# Mutations in a minibinder against an Arabidopsis TIR domain

The target is the TIR domain of the Arabidopsis thaliana protein VARIATION IN COMPOUND TRIGGERED ROOT growth response.

Target sequence: WVYDVFLSFSGKDVRVTFRSHFLKELDRKLISAFRDNEIERSHSLWPDLEQAIKDSRIAVVVFSKNYASSSWCLNELLEIVNCNDKIIIPVFYGVDPSQVRYQIGEFGSIFEKTCKRQTEEVKNQWKKALTDVANMLGFDSAKWDDEAKMIEEIANDVLAKL

Starting binder sequence: MSRRLSDEELLALARRVAREEFPDVSEEIIEDGQNDLEAVVFYLGGDPDRVVAQALEIIREMAARQ

Predicted starting complex, target first:
């Protein structure tokens, strides 16, 4: 593996606050992560997204309100789920886990809109991936008063699973 | 120009090139692809050539479904 962690998230919801802090915590623990939108263009090669997922030991999947608003994140999720022996840690960031698990509520409405021009086969693959990952043990931001502390515990969980 | 293109400028470029490459594609298809194009700009914004290439693939696929 090239990276210890691949971070899957929606850029609409999670761009600056959570991600920057999480990457800093991983750095403090000497955990390598793919850093797709912090790559300095003049100095960095960054891998193809699909290859970065395959080359990562652990996938941290941050579900948020807009995670399902584009096929990009949903296709990332499919690639993550389809990798053999990938460790997956779901994080529910300001979104109800049951909405993700069952594709209902506001999350479900956004997901259905994204599926408008998709085949039923693709939609069913995405639904299964969302349900499967949302059923895994992970973290729910609603259970934490302090986001920084939750981020530290996610990083600790990553370290324990390397 | 030596400055990097902003996310908004890259998105506008991707949309413009898509209209030029696929002149028969409706504006509805371009709009339905907006969230996917935003994701492409977010992930690949450091490489405008990859942004354009991936945006064209997205719009081509969406047009084929219509």
């Amino acid at each position: 593996w090239v990276y210890d962690v691949f971070l899957s998230f929606s850029g609409k919801d999670v761009r600056v606050t959570f991600r920057s802090h999480f990457l800093k915590e991983l750095d403090r623990k000497l955990i390598s992560a793919f850093r797709d939108n912090e790559i300095e263009r003049s100095h960095s090669l960054w891998p193809d997204l699909e290859q970065a997922i395959k080359d990562s030991r652990i996938a941290v999947v941050v579900f948020s309100k807009n995670y399902a608003s584009s096929s990009w994140c949903l296709n990332e999720l499919l690639e993550i789920v389809n990798c053999n022996d990938k460790i997956i840690i779901p994080v529910f960031y300001g979104v109800d886990p049951s909405q993700v698990r069952y594709q209902i509520g506001e999350f479900g409405s956004i997901f259905e809109k994204t599926c408008k021009r998709q085949t039923e086969e693709v939609k069913n693959q995405w639904k299964k991936a969302l349900t499967d990952v949302a059923n895994m043990l992970g973290f729910d931001s609603a259970k934490w008063d302090d986001e920084a502390k939750m981020i530290e515990e996610i990083a600790n969980d990553v370290l324990a699973k390397l | 120009m030596s400055r990097r293109l902003s996310d908004e400028e890259l998105l506008a470029l991707a949309r413009r090139v898509a209209r030029e490459e696929f002149p028969d594609v409706s504006e509805e298809i371009i709009e339905d692809g907006q969230n996917d194009l935003e994701a492409v700009v977010f992930y690949l914004g450091g490489d405008p050539d990859r942004v354009v290439a991936q945006a064209l693939e997205i719009i081509r696929e969406m047009a084929a479904r219509q």

Nothing here is measured in a laboratory: every structure and every outcome is a computational prediction.

## A18V

Binder A18 lies in helix 1 and has no assignable contacts, because the starting design cannot be placed reliably on the target. Once A18V is in the sequence, predicted affinity is essentially unchanged. The larger valine finds no lasting target contact, which may explain the indifference. The starting design remains the parent sequence, the best design so far and the basis of the next variant.

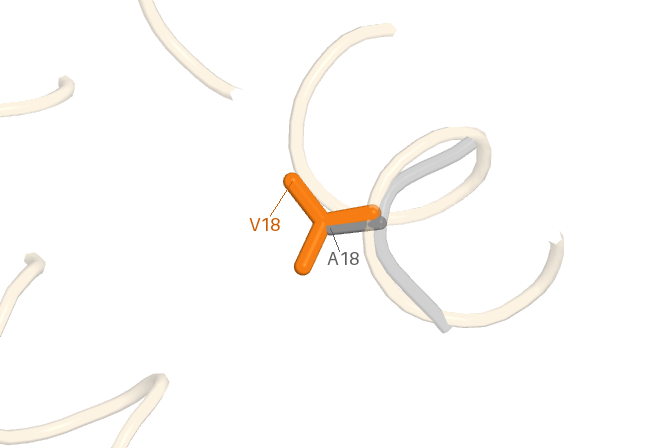
Binder mutation A18V, with the old side chain gray and the new one orange; target residues, blue in other close-ups, are too distant to appear. Throughout, dashed lines are the polar contacts of just the one model drawn; some don't hold up in repeat predictions, and the text doesn't count them.

## D36S + F42D

This variant removes a negative charge from binder helix 2 and replaces an aromatic loop residue with an acid; neither original residue has known partners. The pair tends to leave modelled binding alone. The binder still has no dependable placement, so little can be inferred about either position.

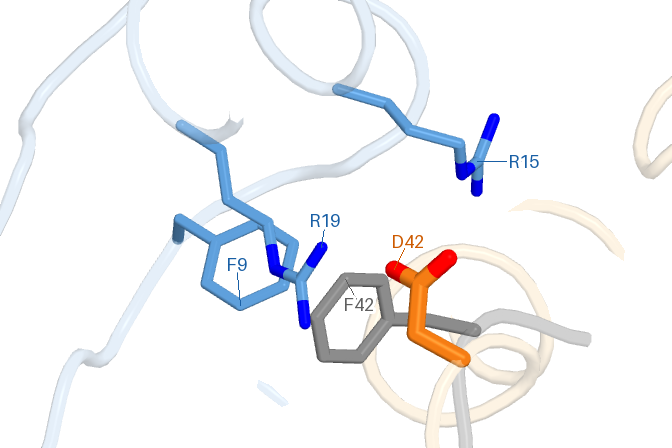
F42D beside target F9, R15 and R19, with the old binder laid onto the new pose.

## E28D + Y43H

Binder E28 in helix 2 is shortened, and loop residue Y43 takes a smaller, more polar ring. Their original contacts are undefined. The computed verdict on binding is slightly worse. The complex remains uncertain, and the two effects cannot be separated.

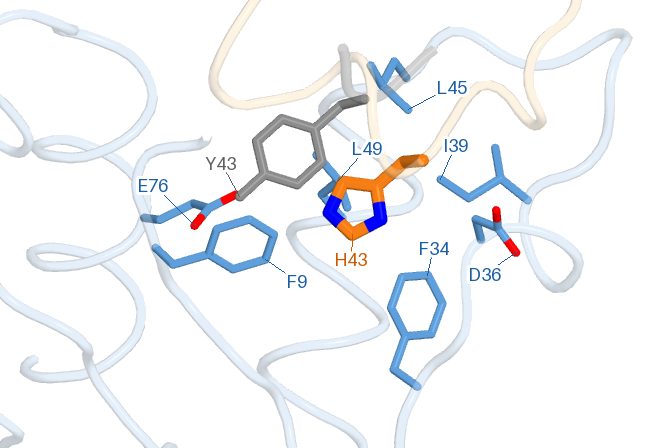
Y43H among target F9, F34, D36, I39, L45, L49 and E76.

## Y43S

Binder Y43, still without assigned partners, now changes alone to serine. Following Y43S, predicted binding to the target is reduced. No reliable contacts are available to explain this, but both variants at this position are consistent with a need for tyrosine's large aromatic surface.

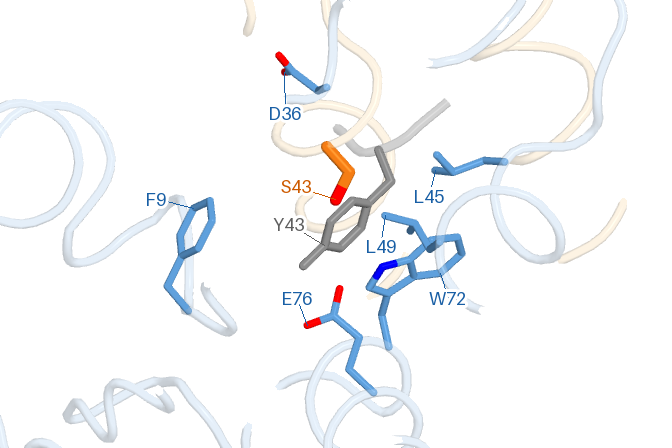
Y43S with target F9, D36, L45, L49, W72 and E76.

## V40T + R65Q

Binder V40 in helix 2 exchanges a methyl for a hydroxyl, while R65 in helix 3 loses its charge; the earlier contacts of both are unknown. What the pair produces in the prediction is about the same binding. T40 hydrogen-bonds to target W72 and Q65 rests against target R117, without evident net benefit.

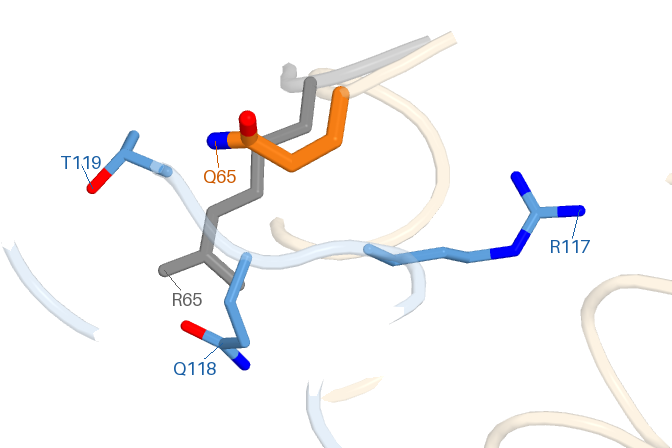
R65Q near target R117, Q118 and T119.

## Q66D

The binder's last residue, Q66, has no established partner in the parent sequence. Once Q66D is in place, affinity is expected to stay about level. The aspartate forms a salt bridge with target R117, but an ion pair at a presumably mobile chain end may be worth little.

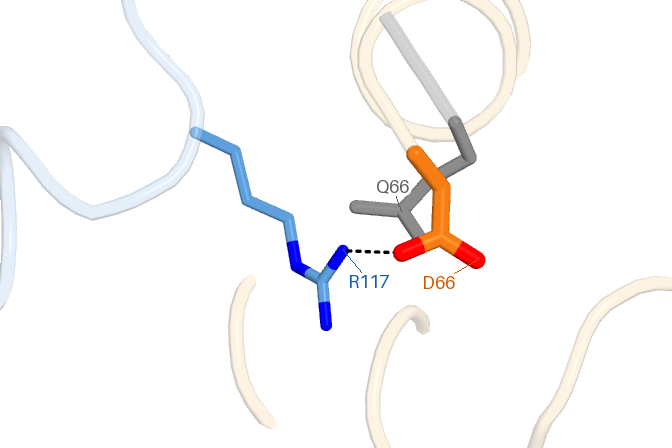
Q66D next to target R117.

## R4D + Q54S

This variant reverses the charge of R4 in the binder's opening loop and shortens Q54 in helix 3, neither with defined contacts. Together the mutations tend to worsen predicted binding. No trustworthy arrangement emerges, and either could be responsible.

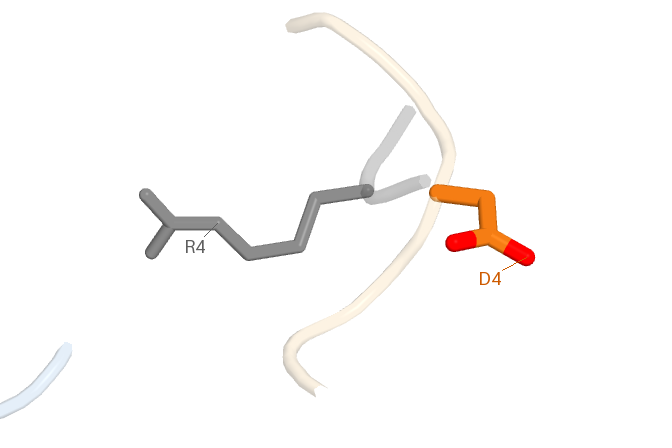
R4D, with the old binder laid onto the new pose and no target residue near enough to draw.

## E38D

Binder E38 in helix 2, whose partners are unresolved, loses one methylene and keeps its charge. The computed verdict on binding is a slight improvement. The binder now adopts a defined position, with D38 lying against target G11 and K12, hydrogen-bonding to their backbone and forming a salt bridge with target R15. The shorter, less flexible acid probably holds its carboxylate at a suitable distance from this backbone. E38D enters the parent sequence.

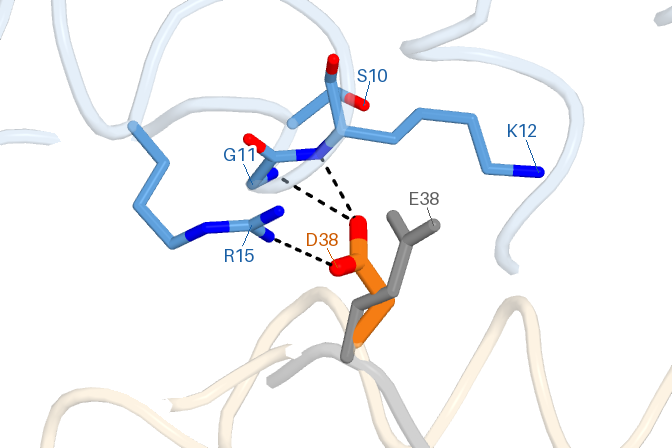
E38D with target S10, G11, K12 and R15, the old binder superimposed on the new pose.

## I29V

Binder I29 in helix 2 leans against target R117. Following I29V, modelled binding is practically unaltered. Valine only grazes that arginine, and binder D36 loses its packing against target S71 and W72. The methyl group removed from position 29 thus seems to contribute little.

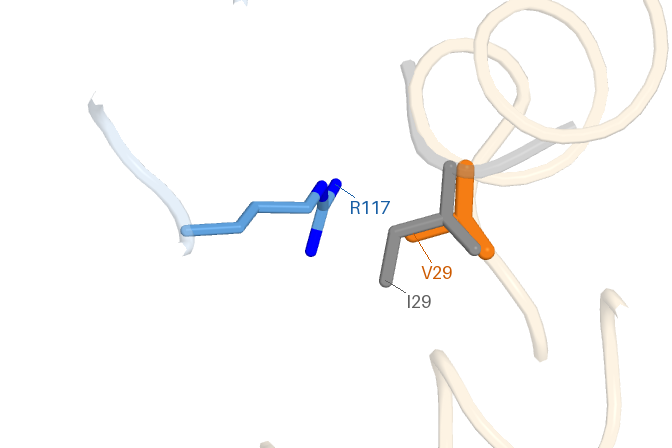
I29V beside target R117.

## V40S

In the parent sequence, binder V40 sits against target L45 and W72. What V40S produces is much the same predicted binding. Serine keeps the tryptophan contact but loses the leucine. Among other shifts, binder D38 gains a backbone hydrogen bond to target R15, while binder E8 loses its salt bridge to that residue. Gains and losses may cancel, making a small polar residue tolerable here.

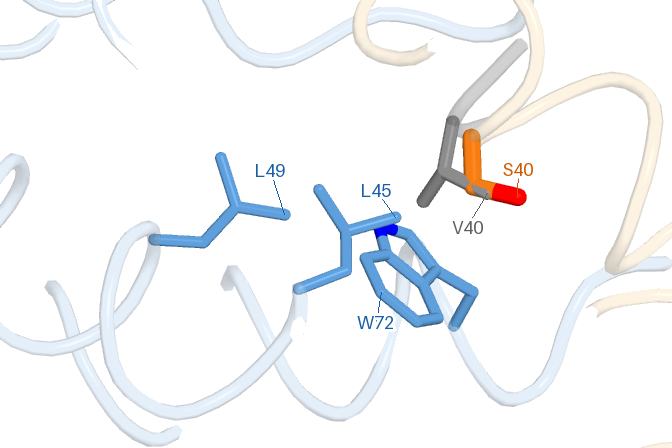
V40S with target L45, L49 and W72.

## D7E

Binder D7 in helix 1 touches target R15 without forming a salt bridge. Once D7E is in the sequence, predicted affinity is higher. Glutamate keeps that contact and forms salt bridges with both target R15 and R19, probably because the added methylene brings its charge within reach. Together with E38D, this suggests that the best length for an acid depends on its site. D7E is carried forward.

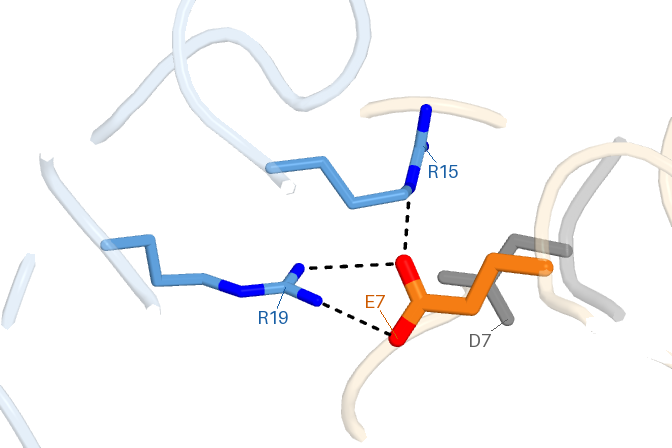
D7E facing target R15 and R19.

## Q34L

Binder Q34 belongs to helix 2 but has no persistent contact with the target. Replacing it with leucine tends to weaken computed binding. Leucine makes no stable contact either. Elsewhere, binder E28 loses its salt bridge to target K116, binder E28 and D32 engage target K113, and binder A39 meets target W72. These mixed changes do not clearly explain the loss.

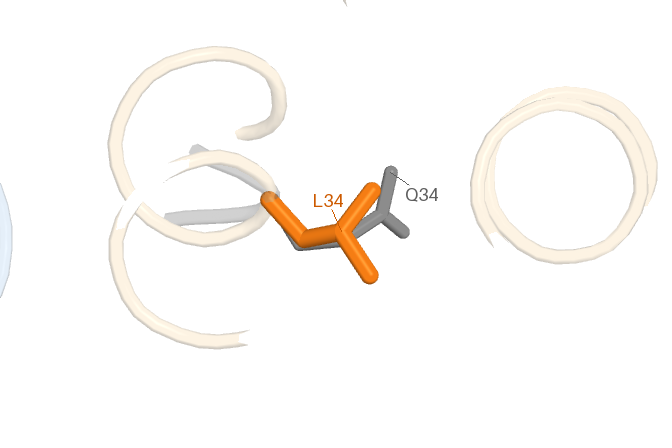
Q34L, with no target residue close enough to show.

## D36S

Binder D36 in helix 2 hydrogen-bonds to target S70 and S71 and to the backbone of S71 and W72, while resting against W72. With D36S alone, the predicted verdict is worse binding. Serine retains only a hydrogen bond to target S71, suggesting that one hydroxyl cannot replace a carboxylate accepting several bonds. The neutral result of D36S + F42D came from a parent that may have had no settled network to lose.

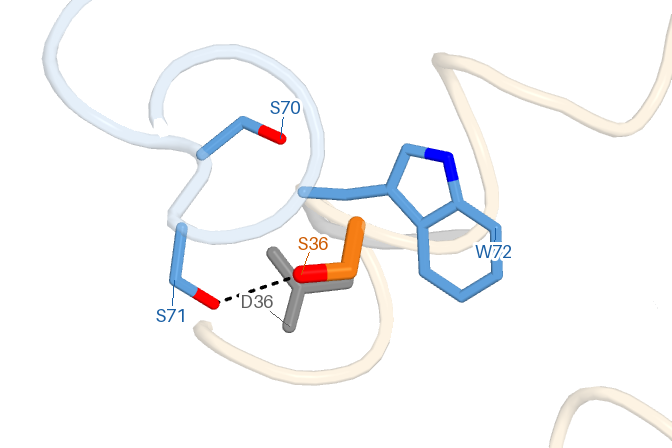
D36S alongside target S70, S71 and W72.

## E7W + F42Y

Binder E7 pairs with target R15 and R19, while binder loop residue F42 contacts target F9, R19, L23 and R35. Following E7W + F42Y, predicted binding is slightly enhanced. W7 gives up the salt bridges and lies against target R15 and D36. Y42 contacts target F9, R15 and R19 and hydrogen-bonds to R15, while binder N35 switches a hydrogen bond from target K12 to S69.

Aromatic rings often associate well with arginine, which may offset the lost ion pairs, but neither mutation can be credited separately. Both join the parent sequence.

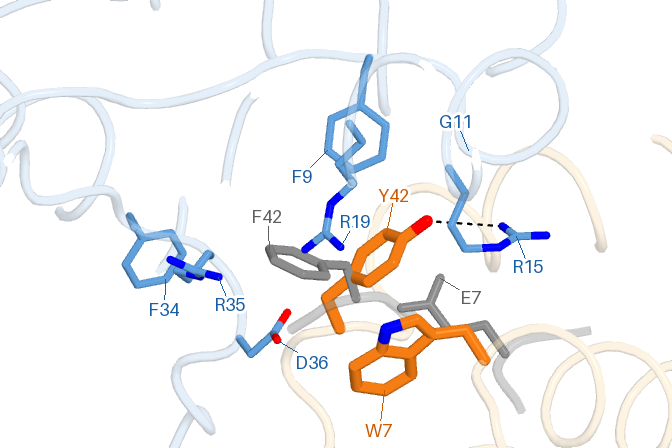
E7W + F42Y among target F9, G11, R15, R19, F34, R35 and D36.

## Q54Y

Binder Q54 in helix 3 rests on target L45. What Q54Y produces is far weaker predicted binding, and the binder can no longer be placed with confidence. A rigid, bulky ring may not fit where glutamine does, although there is no reliable structure to confirm crowding.

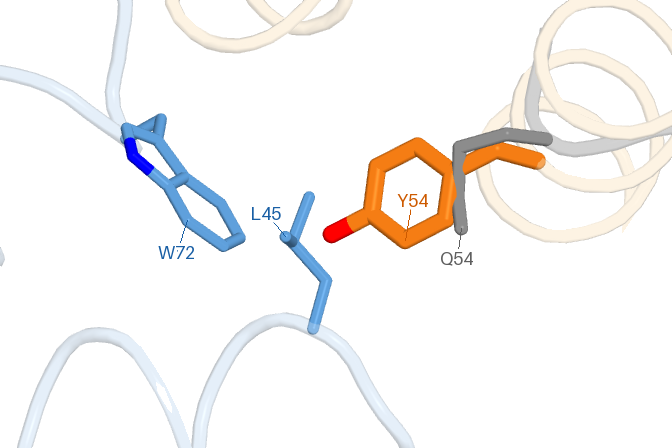
Q54Y near target L45 and W72.

## D36Y + V40L

Both mutations enlarge residues in binder helix 2: D36, which bonds to the target's S70 to W72 segment, and V40, which touches target L45 and W72. Once both are in the sequence, expected affinity is much lower. The complex loses its defined arrangement. Removal of the carboxylate is a plausible cause, given D36S, but the bulk of either new residue could also contribute.

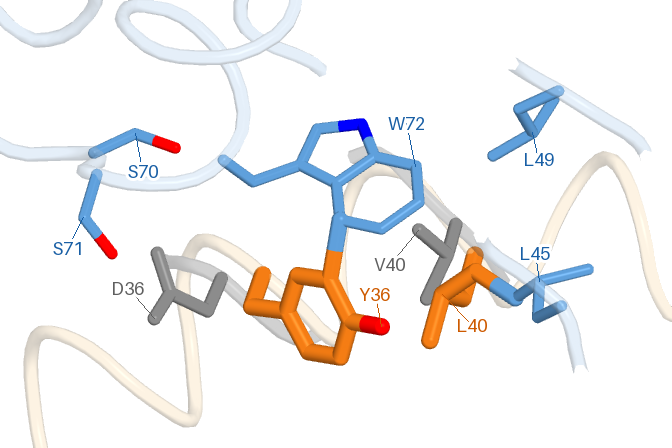
D36Y + V40L with target L45, L49, S70, S71 and W72.

## Y42D

Binder Y42 lies against target F9, R15 and R19 and hydrogen-bonds to R15. Aspartate in its place tends to worsen modelled binding. D42 touches the same residues and forms salt bridges with both arginines, but binder E8 loses its hold on target R15. The new acid may compete with E8, and charge pairing probably does not replace the broad surface of a ring. Aspartate's earlier neutral showing here, alongside D36S, came without a defined interface.

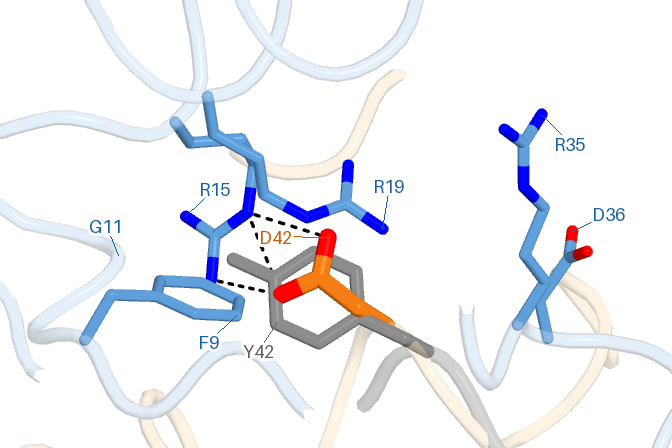
Y42D surrounded by target F9, G11, R15, R19, R35 and D36.

## E8Q

Binder E8 in helix 1 contacts target R15 and forms a salt bridge with it. For E8Q, the computed verdict is slightly poorer binding. Glutamine merely brushes the arginine; binder E31 also loses its salt bridge to target K12, and binder D38 its hydrogen bond to the target G11 backbone. Since the side chain's size hardly changes, the missing charge is the likely cause.

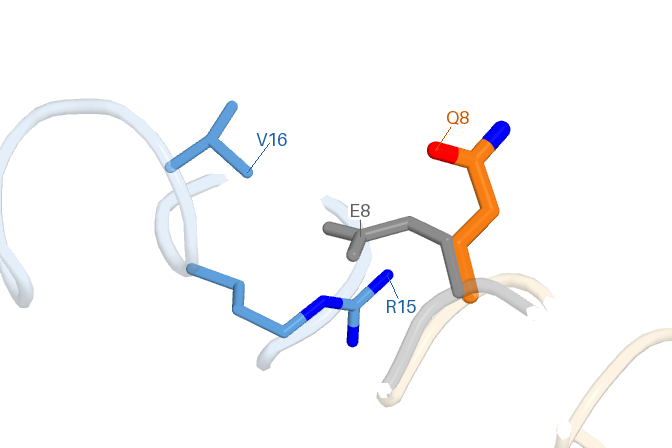
E8Q beside target R15 and V16.

## The final design: D7W + E38D + F42Y

The best design comes from the E7W + F42Y variant, which retains E38D. Its predicted binding is far better than that of the start, although the modelled interface is only moderately certain.

Final binder sequence: MSRRLSWEELLALARRVAREEFPDVSEEIIEDGQNDLDAVVYYLGGDPDRVVAQALEIIREMAARQ

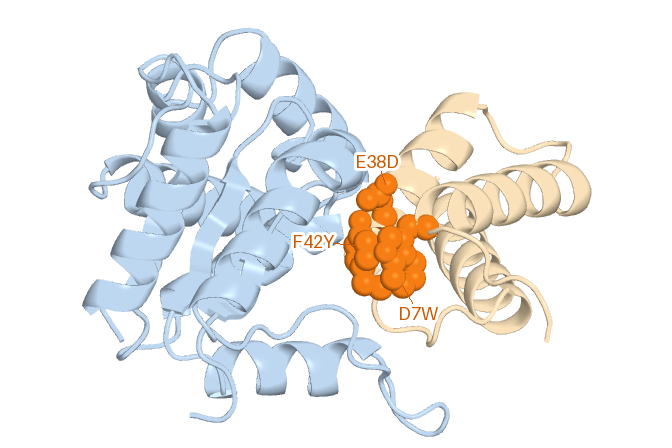
The whole final complex, with the target pale blue, the binder pale orange and the side chains that differ from the start as orange spheres.

## What the predictions favor against this target

The predictions favor short acids where binder helix 2 meets the target backbone: D36 at target S70 to W72, and D38 at target G11 and K12, within reach of R15. Binder N35 adds hydrogen bonds, and binder E28, E31 and D32 pair with target lysines and arginine, although these positions are not tested alone.

Around target R15 and R19, the favored binder combines an acid at position 8 with an aromatic ring at 42. At position 7, glutamate is preferred to aspartate, and tryptophan together with Y42 does slightly better still. Binder Y43 also appears to need its large ring, which in the final model lies against target F34, R35, I39 and L49. Nearby, binder D47 and R50 form salt bridges with target R41 and E38, respectively.

Near target L45, modest size appears safest, with valine or serine at binder position 40 and glutamine at 54. The predictions argue against tyrosine at 54, leucine at 34, shrinking Y43, and removing the acids at 8 or 36. They also give no assured reward for extra salt bridges, which leave computed binding level at position 66 and accompany a loss when they replace the ring at 42.